Biochemist: How does a small helical protein grip exposed β-strands, where greasy side chains that favor burial lie among polar groups that need water or a hydrogen-bond partner? That is the problem posed by this site on bacterial holo-[acyl-carrier-protein] synthase.

The target sequence: MIQGIGVDIVDIARMQQRIDAASGFRELVFSPAEITYCESKANKYESYAARFAAKEAFLKAVGIGIDFSIDLNQIEITNNKAGKPYFVYTKQVEALLLTHIGFVPDAQVSLSHSREQAIAFVLFNKN

The starting 67-residue minibinder: SFFDEDEEDFEEFKKKHSEAFEDVVEEVIKILMKNNGFTREEAEELIKEAVLNFLGFKKDDGYFKIV

In silico complex, binder last:
Amino acid sequence: MIQGIGVDIVDIARMQQRIDAASGFRELVFSPAEITYCESKANKYESYAARFAAKEAFLKAVGIGIDFSIDLNQIEITNNKAGKPYFVYTKQVEALLLTHIGFVPDAQVSLSHSREQAIAFVLFNKN
Amino acid sequence: SFFDEDEEDFEEFKKKHSEAFEDVVEEVIKILMKNNGFTREEAEELIKEAVLNFLGFKKDDGYFKIV
């Protein structure tokens, strides 16, 4: 049974500005594995923007707002061999989700981008 | 009217993001139909609601609105 849906859109140029500012934002938001992946891409800011949109859409889908702090770099987006994105949670994030919503969600993510923006949709089900 | 504004906002959103939107929406529709038993119309309506809630976040002071 579907329990939530979230959508988010991230401006790629704004993502570039945040990353290039070298303020620590990148390391706060993205895991080391995500940074390695995004830095390997010719159009890395699209990859960063898509992952940020996915994390924000995830929080919307599970209904976690400003009242609950999850470290975004602990919600990792990775790709399987076919290039399909999926979420990987640390044990710490799993424990927080269990406390907040009572289960660890089975979340699915779809990503795309235009020249200017990345879009993410996240669906989550109760197992 | 209130409902007319929502429909116009959704149509404008679709025009602005047509390429990326179409790809993601079709994938999400397939997931909802296959895994959750939605009709296509039900899936499209849920997606529309999610987009309108997102547009509300942009209008209402950011992205903290719970969906």

Structural biologist: Its helices lie against those strands, and each trial mutates the parent sequence, the best design so far. All structures and binding effects here are predicted by a model, not measured at the bench.

Biochemist: The first trial is F54Y. In binder helix 3, F54 rests on target V7, D8 and I9.

Structural biologist: It is predicted to be tolerated, with no clear gain. Tyrosine keeps those neighbors, suggesting room for its hydroxyl, while the binder shifts and its E19 meets target S114. The parent sequence stays.

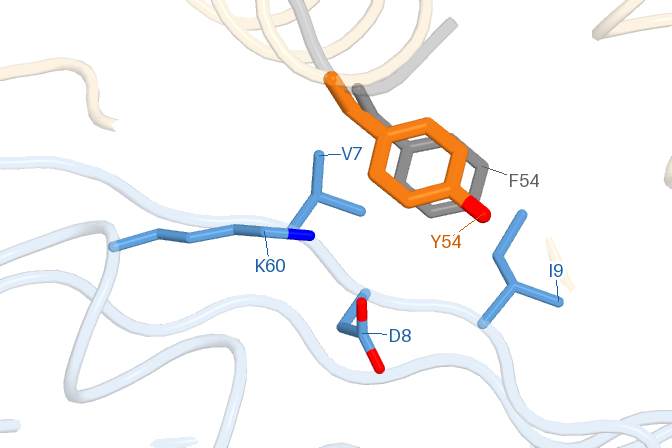
F54Y beside target V7, D8, I9 and K60, with the old side chain gray, the new one orange and target residues blue. These views use one predicted model apiece and draw its polar contacts as dashes; the description keeps to bonds found in a majority of the models.

Biochemist: What about H17Y/V28A/A50V/F54Y? Besides F54's contacts, H17 touches target I9 and hydrogen-bonds to Q117, V28 lies on target F121 and L123, and A50 on target I5.

Structural biologist: This variant is less likely to bind, by the model, and has no reliable placement. F54Y was harmless alone, so suspicion falls on the others, without singling one out.

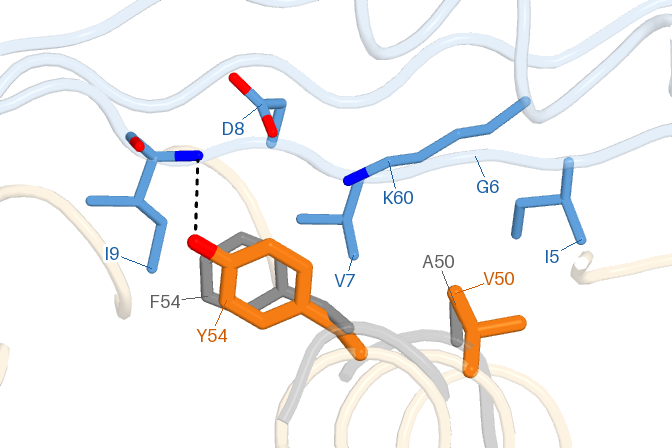
F54Y and A50V near target I5, V7, D8 and I9.

Biochemist: And I66V, in the binder's tail, where isoleucine only grazes target G65?

Structural biologist: Predicted affinity is about the same. Valine brushes target I2 and Q3 in a shifted pose, and binder A20 leaves target S112. So marginal a contact probably contributes little.

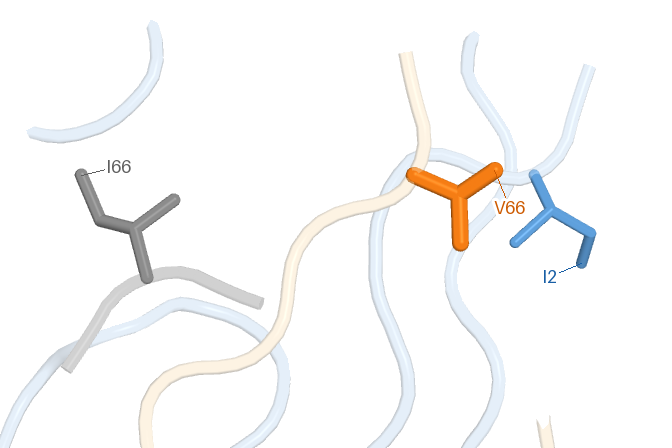
I66V near target I2, with the old binder overlaid on the new pose.

Biochemist: K65L/V67L also changes the tail. Neither original residue has a consistent target contact.

Structural biologist: The pair is predicted to be tolerated, without displacing the parent sequence. L67 skims target F52 and L65 finds no steady partner, so the added hydrophobic surface seems largely unused.

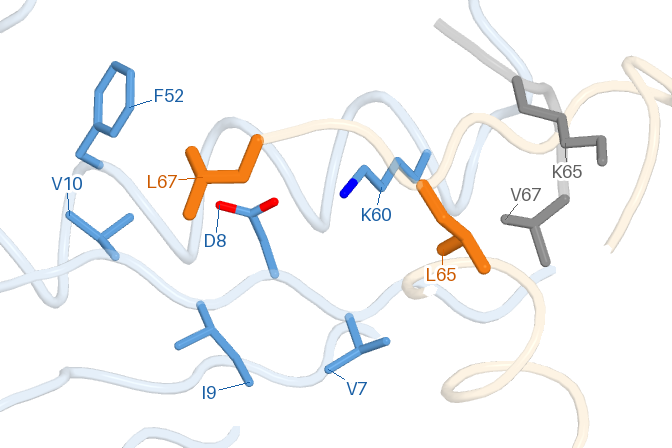
K65L/V67L near target V10, F52 and K60, with the old binder overlaid on the new pose.

Biochemist: How does D4E fare? That loop aspartate has no regular partner on the target.

Structural biologist: It is about as likely to bind, by the model. Glutamate keeps the charge and also stays unengaged. Binder V24 loses target L111 and S112, at no apparent cost.

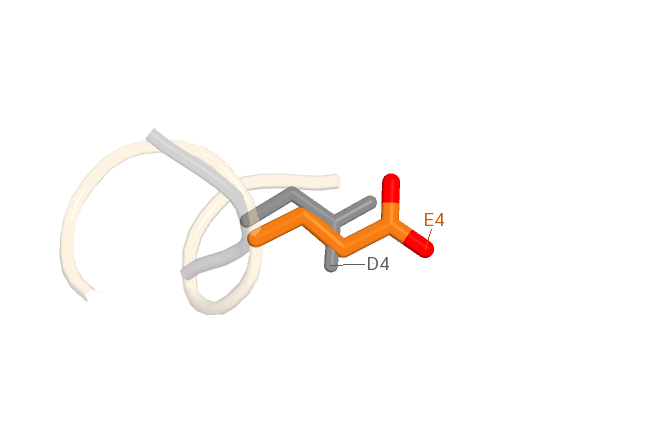
D4E, with no target residue close enough to draw.

Biochemist: Next is S18G/F54Y, pairing a loop serine that lacks steady target contact with the ring on target V7, D8 and I9.

Structural biologist: Predicted affinity hardly moves. G18 remains unengaged and Y54 keeps the ring's contacts. The pose shifts, bringing binder A20, Y63 and F64 against target S114, G63 and I5, respectively, but extra contacts need not mean a better design.

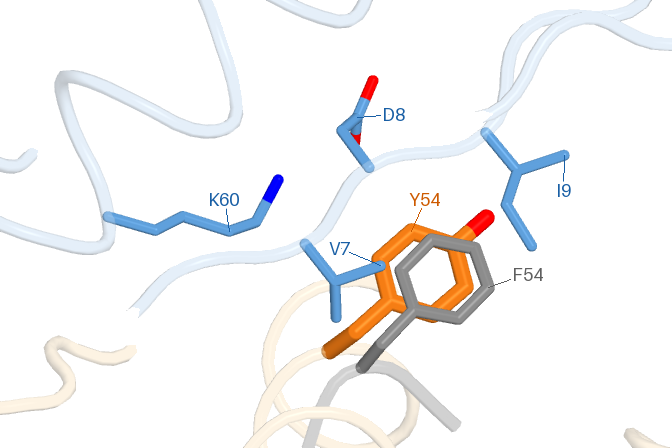
F54Y against target V7, D8, I9 and K60.

Biochemist: Consider F13D/D23N/E27M/V28W. F13 lies on target I9, D23 grazes target S112, E27 hydrogen-bonds to target S110, and V28 contacts target F121 and L123.

Structural biologist: The combination is predicted to be damaging, and the binder's position becomes uncertain. A charge beside isoleucine, a lost hydrogen-bond partner or tryptophan's bulk could each be responsible.

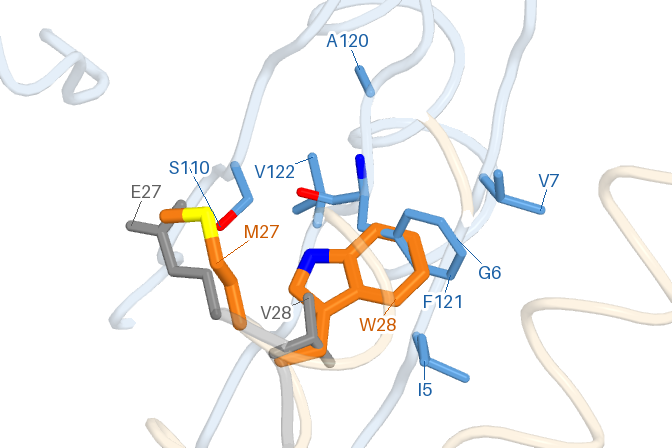
V28W and E27M near target S110 and F121, with the variant overlaid on the earlier pose.

Biochemist: And E27H/N36I/A50G/F64L? E27 bonds to target S110, N36 touches target I2 and hydrogen-bonds to N125, A50 meets target I5, and F64 has no steady contact.

Structural biologist: Predicted affinity is lower, again without a trustworthy pose. Isoleucine cannot reproduce asparagine's hydrogen bond, and glycine may loosen helix 3, but the causes cannot be separated.

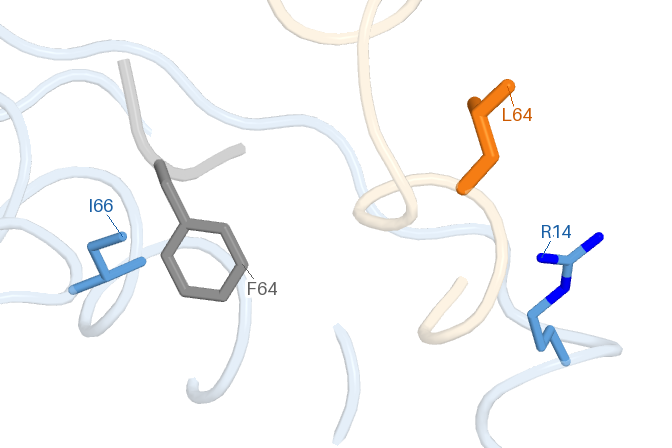
F64L near target R14 and I66, with the variant overlaid on the earlier pose.

Biochemist: V51A trims a helix 3 valine that only lightly touches target V7 and F121. What happens?

Structural biologist: It is less likely to bind, by the model, and no dependable pose emerges. Such faint contacts don't explain that; perhaps the valine supports the binder's own packing.

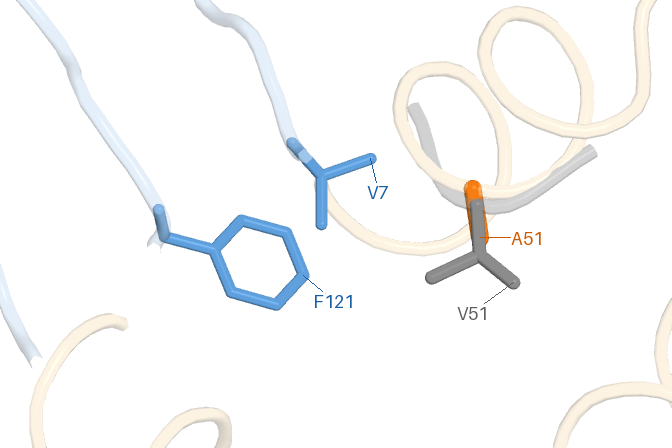
V51A beside target V7 and F121.

Biochemist: Now A20M/F54Y. A20, in helix 2, sits on target S112 and H113, and F54 on target V7, D8 and I9.

Structural biologist: This is predicted to be advantageous and becomes the parent sequence. M20 keeps alanine's neighbors and adds target I9, Q117, A118 and I119, while Y54 makes the familiar contacts. Since F54Y alone was neutral, methionine probably deserves the credit, its flexible nonpolar chain filling space that alanine leaves empty.

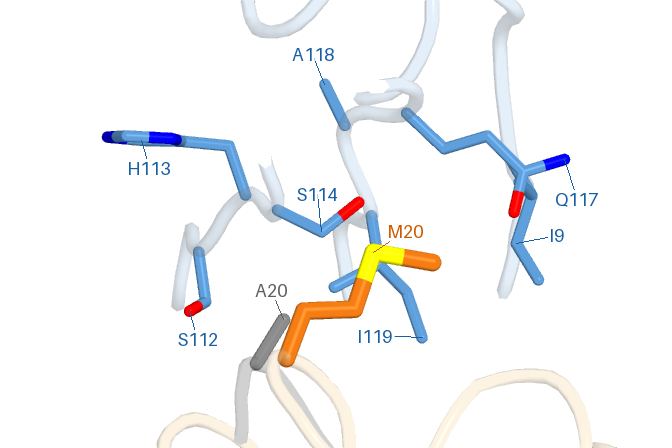
A20M among target I9, S112, H113, Q117, A118 and I119.

Biochemist: What of V24N, one helical turn along? Valine there now contacts target S110, I119 and F121.

Structural biologist: Predicted affinity is lower. Asparagine hydrogen-bonds to target S110, including its backbone, and still touches F121, but loses I119. The pose shifts and binder M20 leaves target I9. The new bonds may not repay stripping water from an amide.

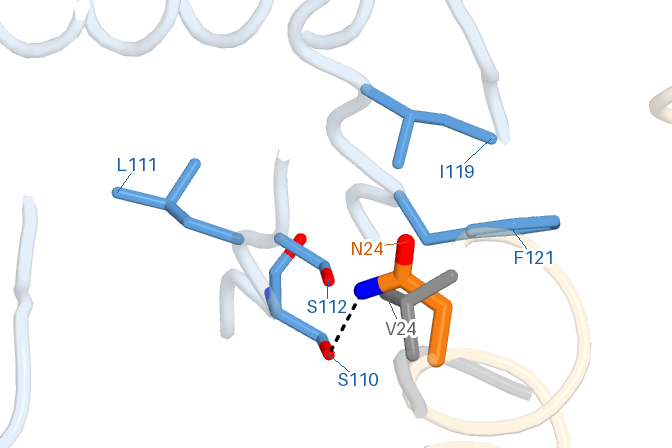
V24N near target S110, I119 and F121.

Biochemist: Take H17Y/F21Y/V24A/F57A. H17 touches target I9 and bonds to Q117, F21 lies on target F121, V24 on target S110, I119 and F121, and F57 on target K60.

Structural biologist: This set is more likely to bind, by the model, and all four mutations carry forward. Y17 rests on target I9 and Q117 without the hydrogen bond, Y21 keeps F121, and A57 loses steady contact. A24 touches target F121 and hydrogen-bonds through its backbone to S110, while binder D23 and V25 gain target S112 and F121, respectively. Alanine may let helix 2 settle closer, though no mutation is isolated.

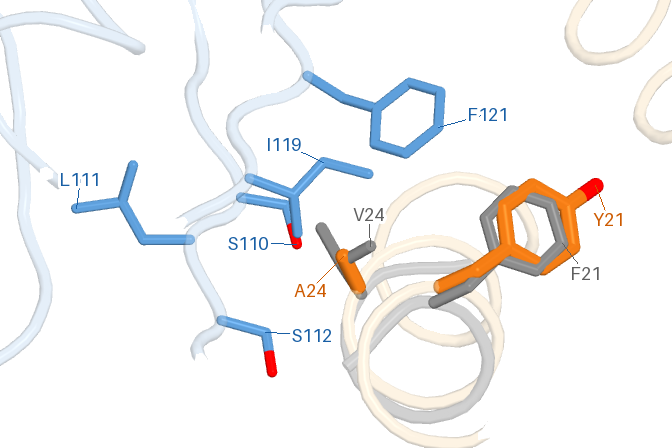
V24A and F21Y near target S110, I119 and F121.

Biochemist: Then A24R/E27R/L46I/F64L. A24 has those S110 and F121 contacts, E27 touches target S110 and forms a salt bridge with K84, L46 lies on target I5, and F64 has no steady partner.

Structural biologist: It is far less likely to bind, by the model, with no credible pose. Arginine could crowd position 24 and, at 27, repel target K84, though the other mutations may contribute.

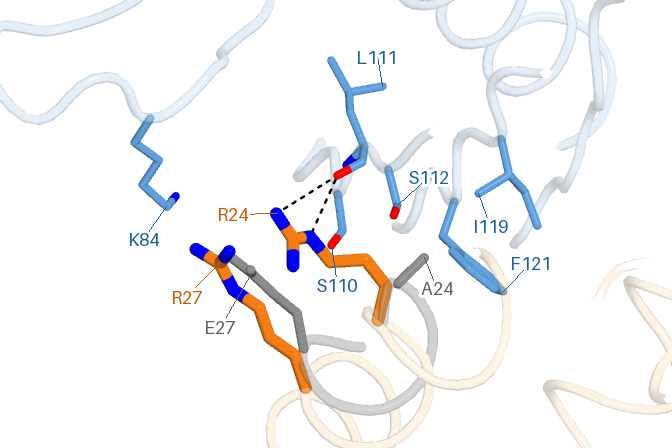
A24R and E27R near target K84, S110 and F121.

Biochemist: How about V25A, where the binder's valine leans on target F121?

Structural biologist: Predicted affinity is higher, so this becomes the parent sequence. Alanine scarcely reaches target F121, and binder D23 loses its packing and hydrogen bond with target S112. The contacts don't explain the gain; alanine's greater preference for helices might.

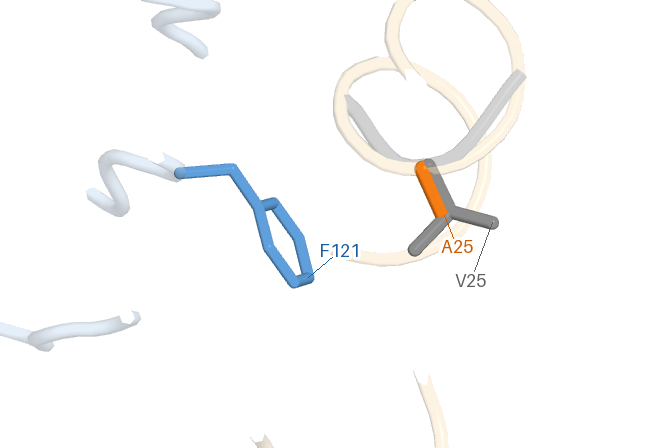
V25A beside target F121.

Biochemist: And F13L/A50V? F13 rests on target I9, and A50 on target I5.

Structural biologist: The pair is predicted to be severely damaging. L13 has no steady contact, while V50 touches target I5, G6 and V7. Binder Y17 and Y54 gain hydrogen bonds, but M20, F38 and L46 lose target I9, I2 and I5, respectively. Losing the ring, wedging in a branched side chain, or both may unseat the binder.

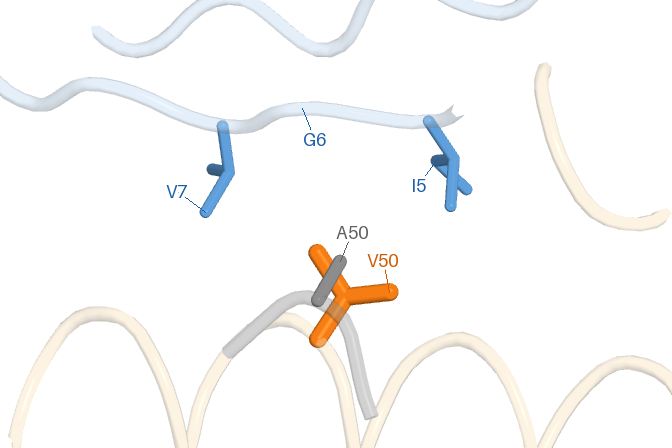
A50V against target I5, G6 and V7.

Biochemist: What does A50R/I66V do? A50 sits on target I5, and the binder's I66 now grazes target R14.

Structural biologist: Predicted affinity is much lower. R50 still touches target I5, V66 brushes target E56, and binder I31 gains target Q108. I66V was tolerated in an earlier background, so the likelier culprit is a large, charged arginine against a hydrophobic strand.

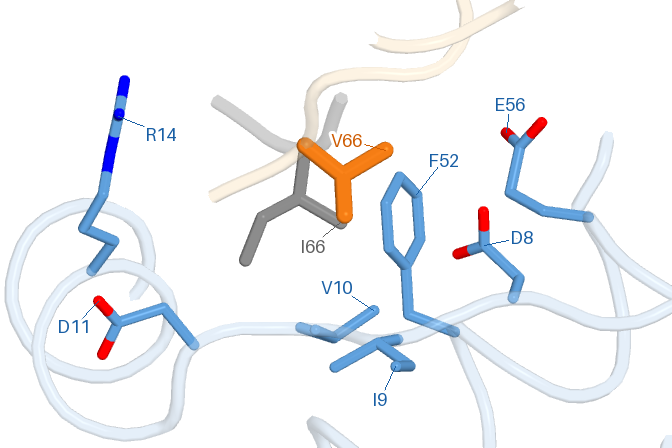
I66V near target R14, F52 and E56.

Biochemist: Consider E27D/L32K/N35F/I47L. E27 bonds to target S110, L32 lies on target I2 and L123, N35 skims target Q108, and I47 contacts target F121.

Structural biologist: This is predicted to be very damaging. D27 and L47 keep their partners, and F35 has no steady one. K32 retains target L123 and bonds to the F124 backbone, but binder positions 32, 36 and 38 all lose target I2. Uncovering that hydrophobic residue may outweigh gains at target S112 and Q108, though the blame cannot be assigned to one mutation.

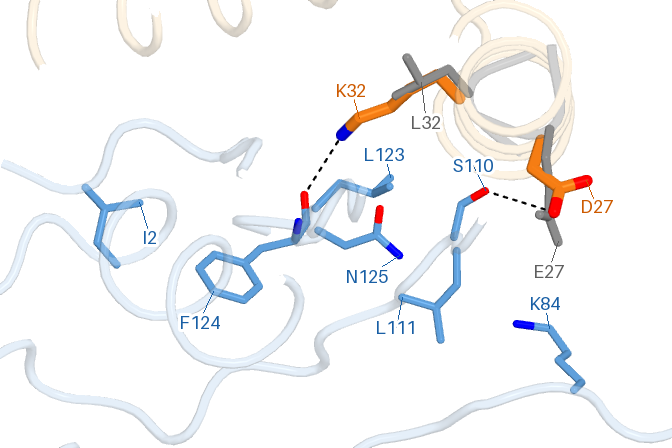
L32K and E27D near target I2, S110, L123 and F124.

Biochemist: Which design is best overall?

Structural biologist: The one carrying H17Y/A20M/F21Y/V24A/V25A/F54Y/F57A. It is far more likely to bind than the start, by the model, and its predicted interface is confident.

Its sequence: SFFDEDEEDFEEFKKKYSEMYEDAAEEVIKILMKNNGFTREEAEELIKEAVLNYLGAKKDDGYFKIV

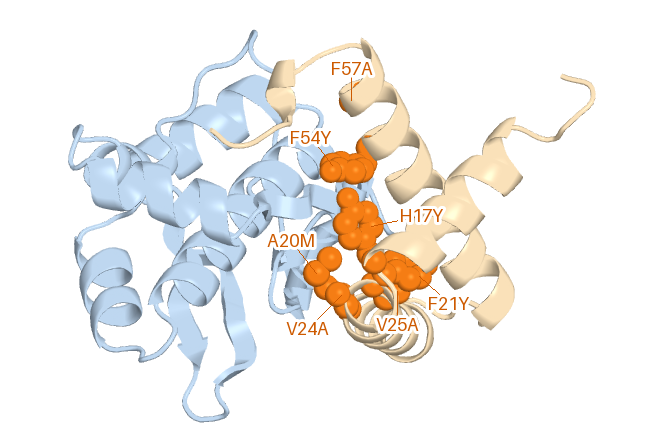
The final complex, with the target pale blue, the binder pale orange and side chains that differ from the start as orange spheres.

Biochemist: So what does this target want from a binder?

Structural biologist: The predictions favor nonpolar coverage of its strands. Binder M20 reaches between target I9, S112 and I119, with aromatic rings at 13, 17 and 54 also covering I9. Binder Y21, V28, I47 and V51 surround target F121; I31 and L32 cover target L123; L32 and F38 cover target I2; and L46 and A50 cover target I5. Polar partners suit the margins, with binder E27 at target S110 and N36 at target N125.

They also favor alanine at binder positions 24, 25 and 50, and keeping valine at 51. Asparagine at 24 is best avoided. So, probably, are bulk or charge at 24 and 50 and positive charge at 27 and 32, although that evidence comes from combined mutations. The loop and tail changes that were tested apart from the helices bring no predicted gain.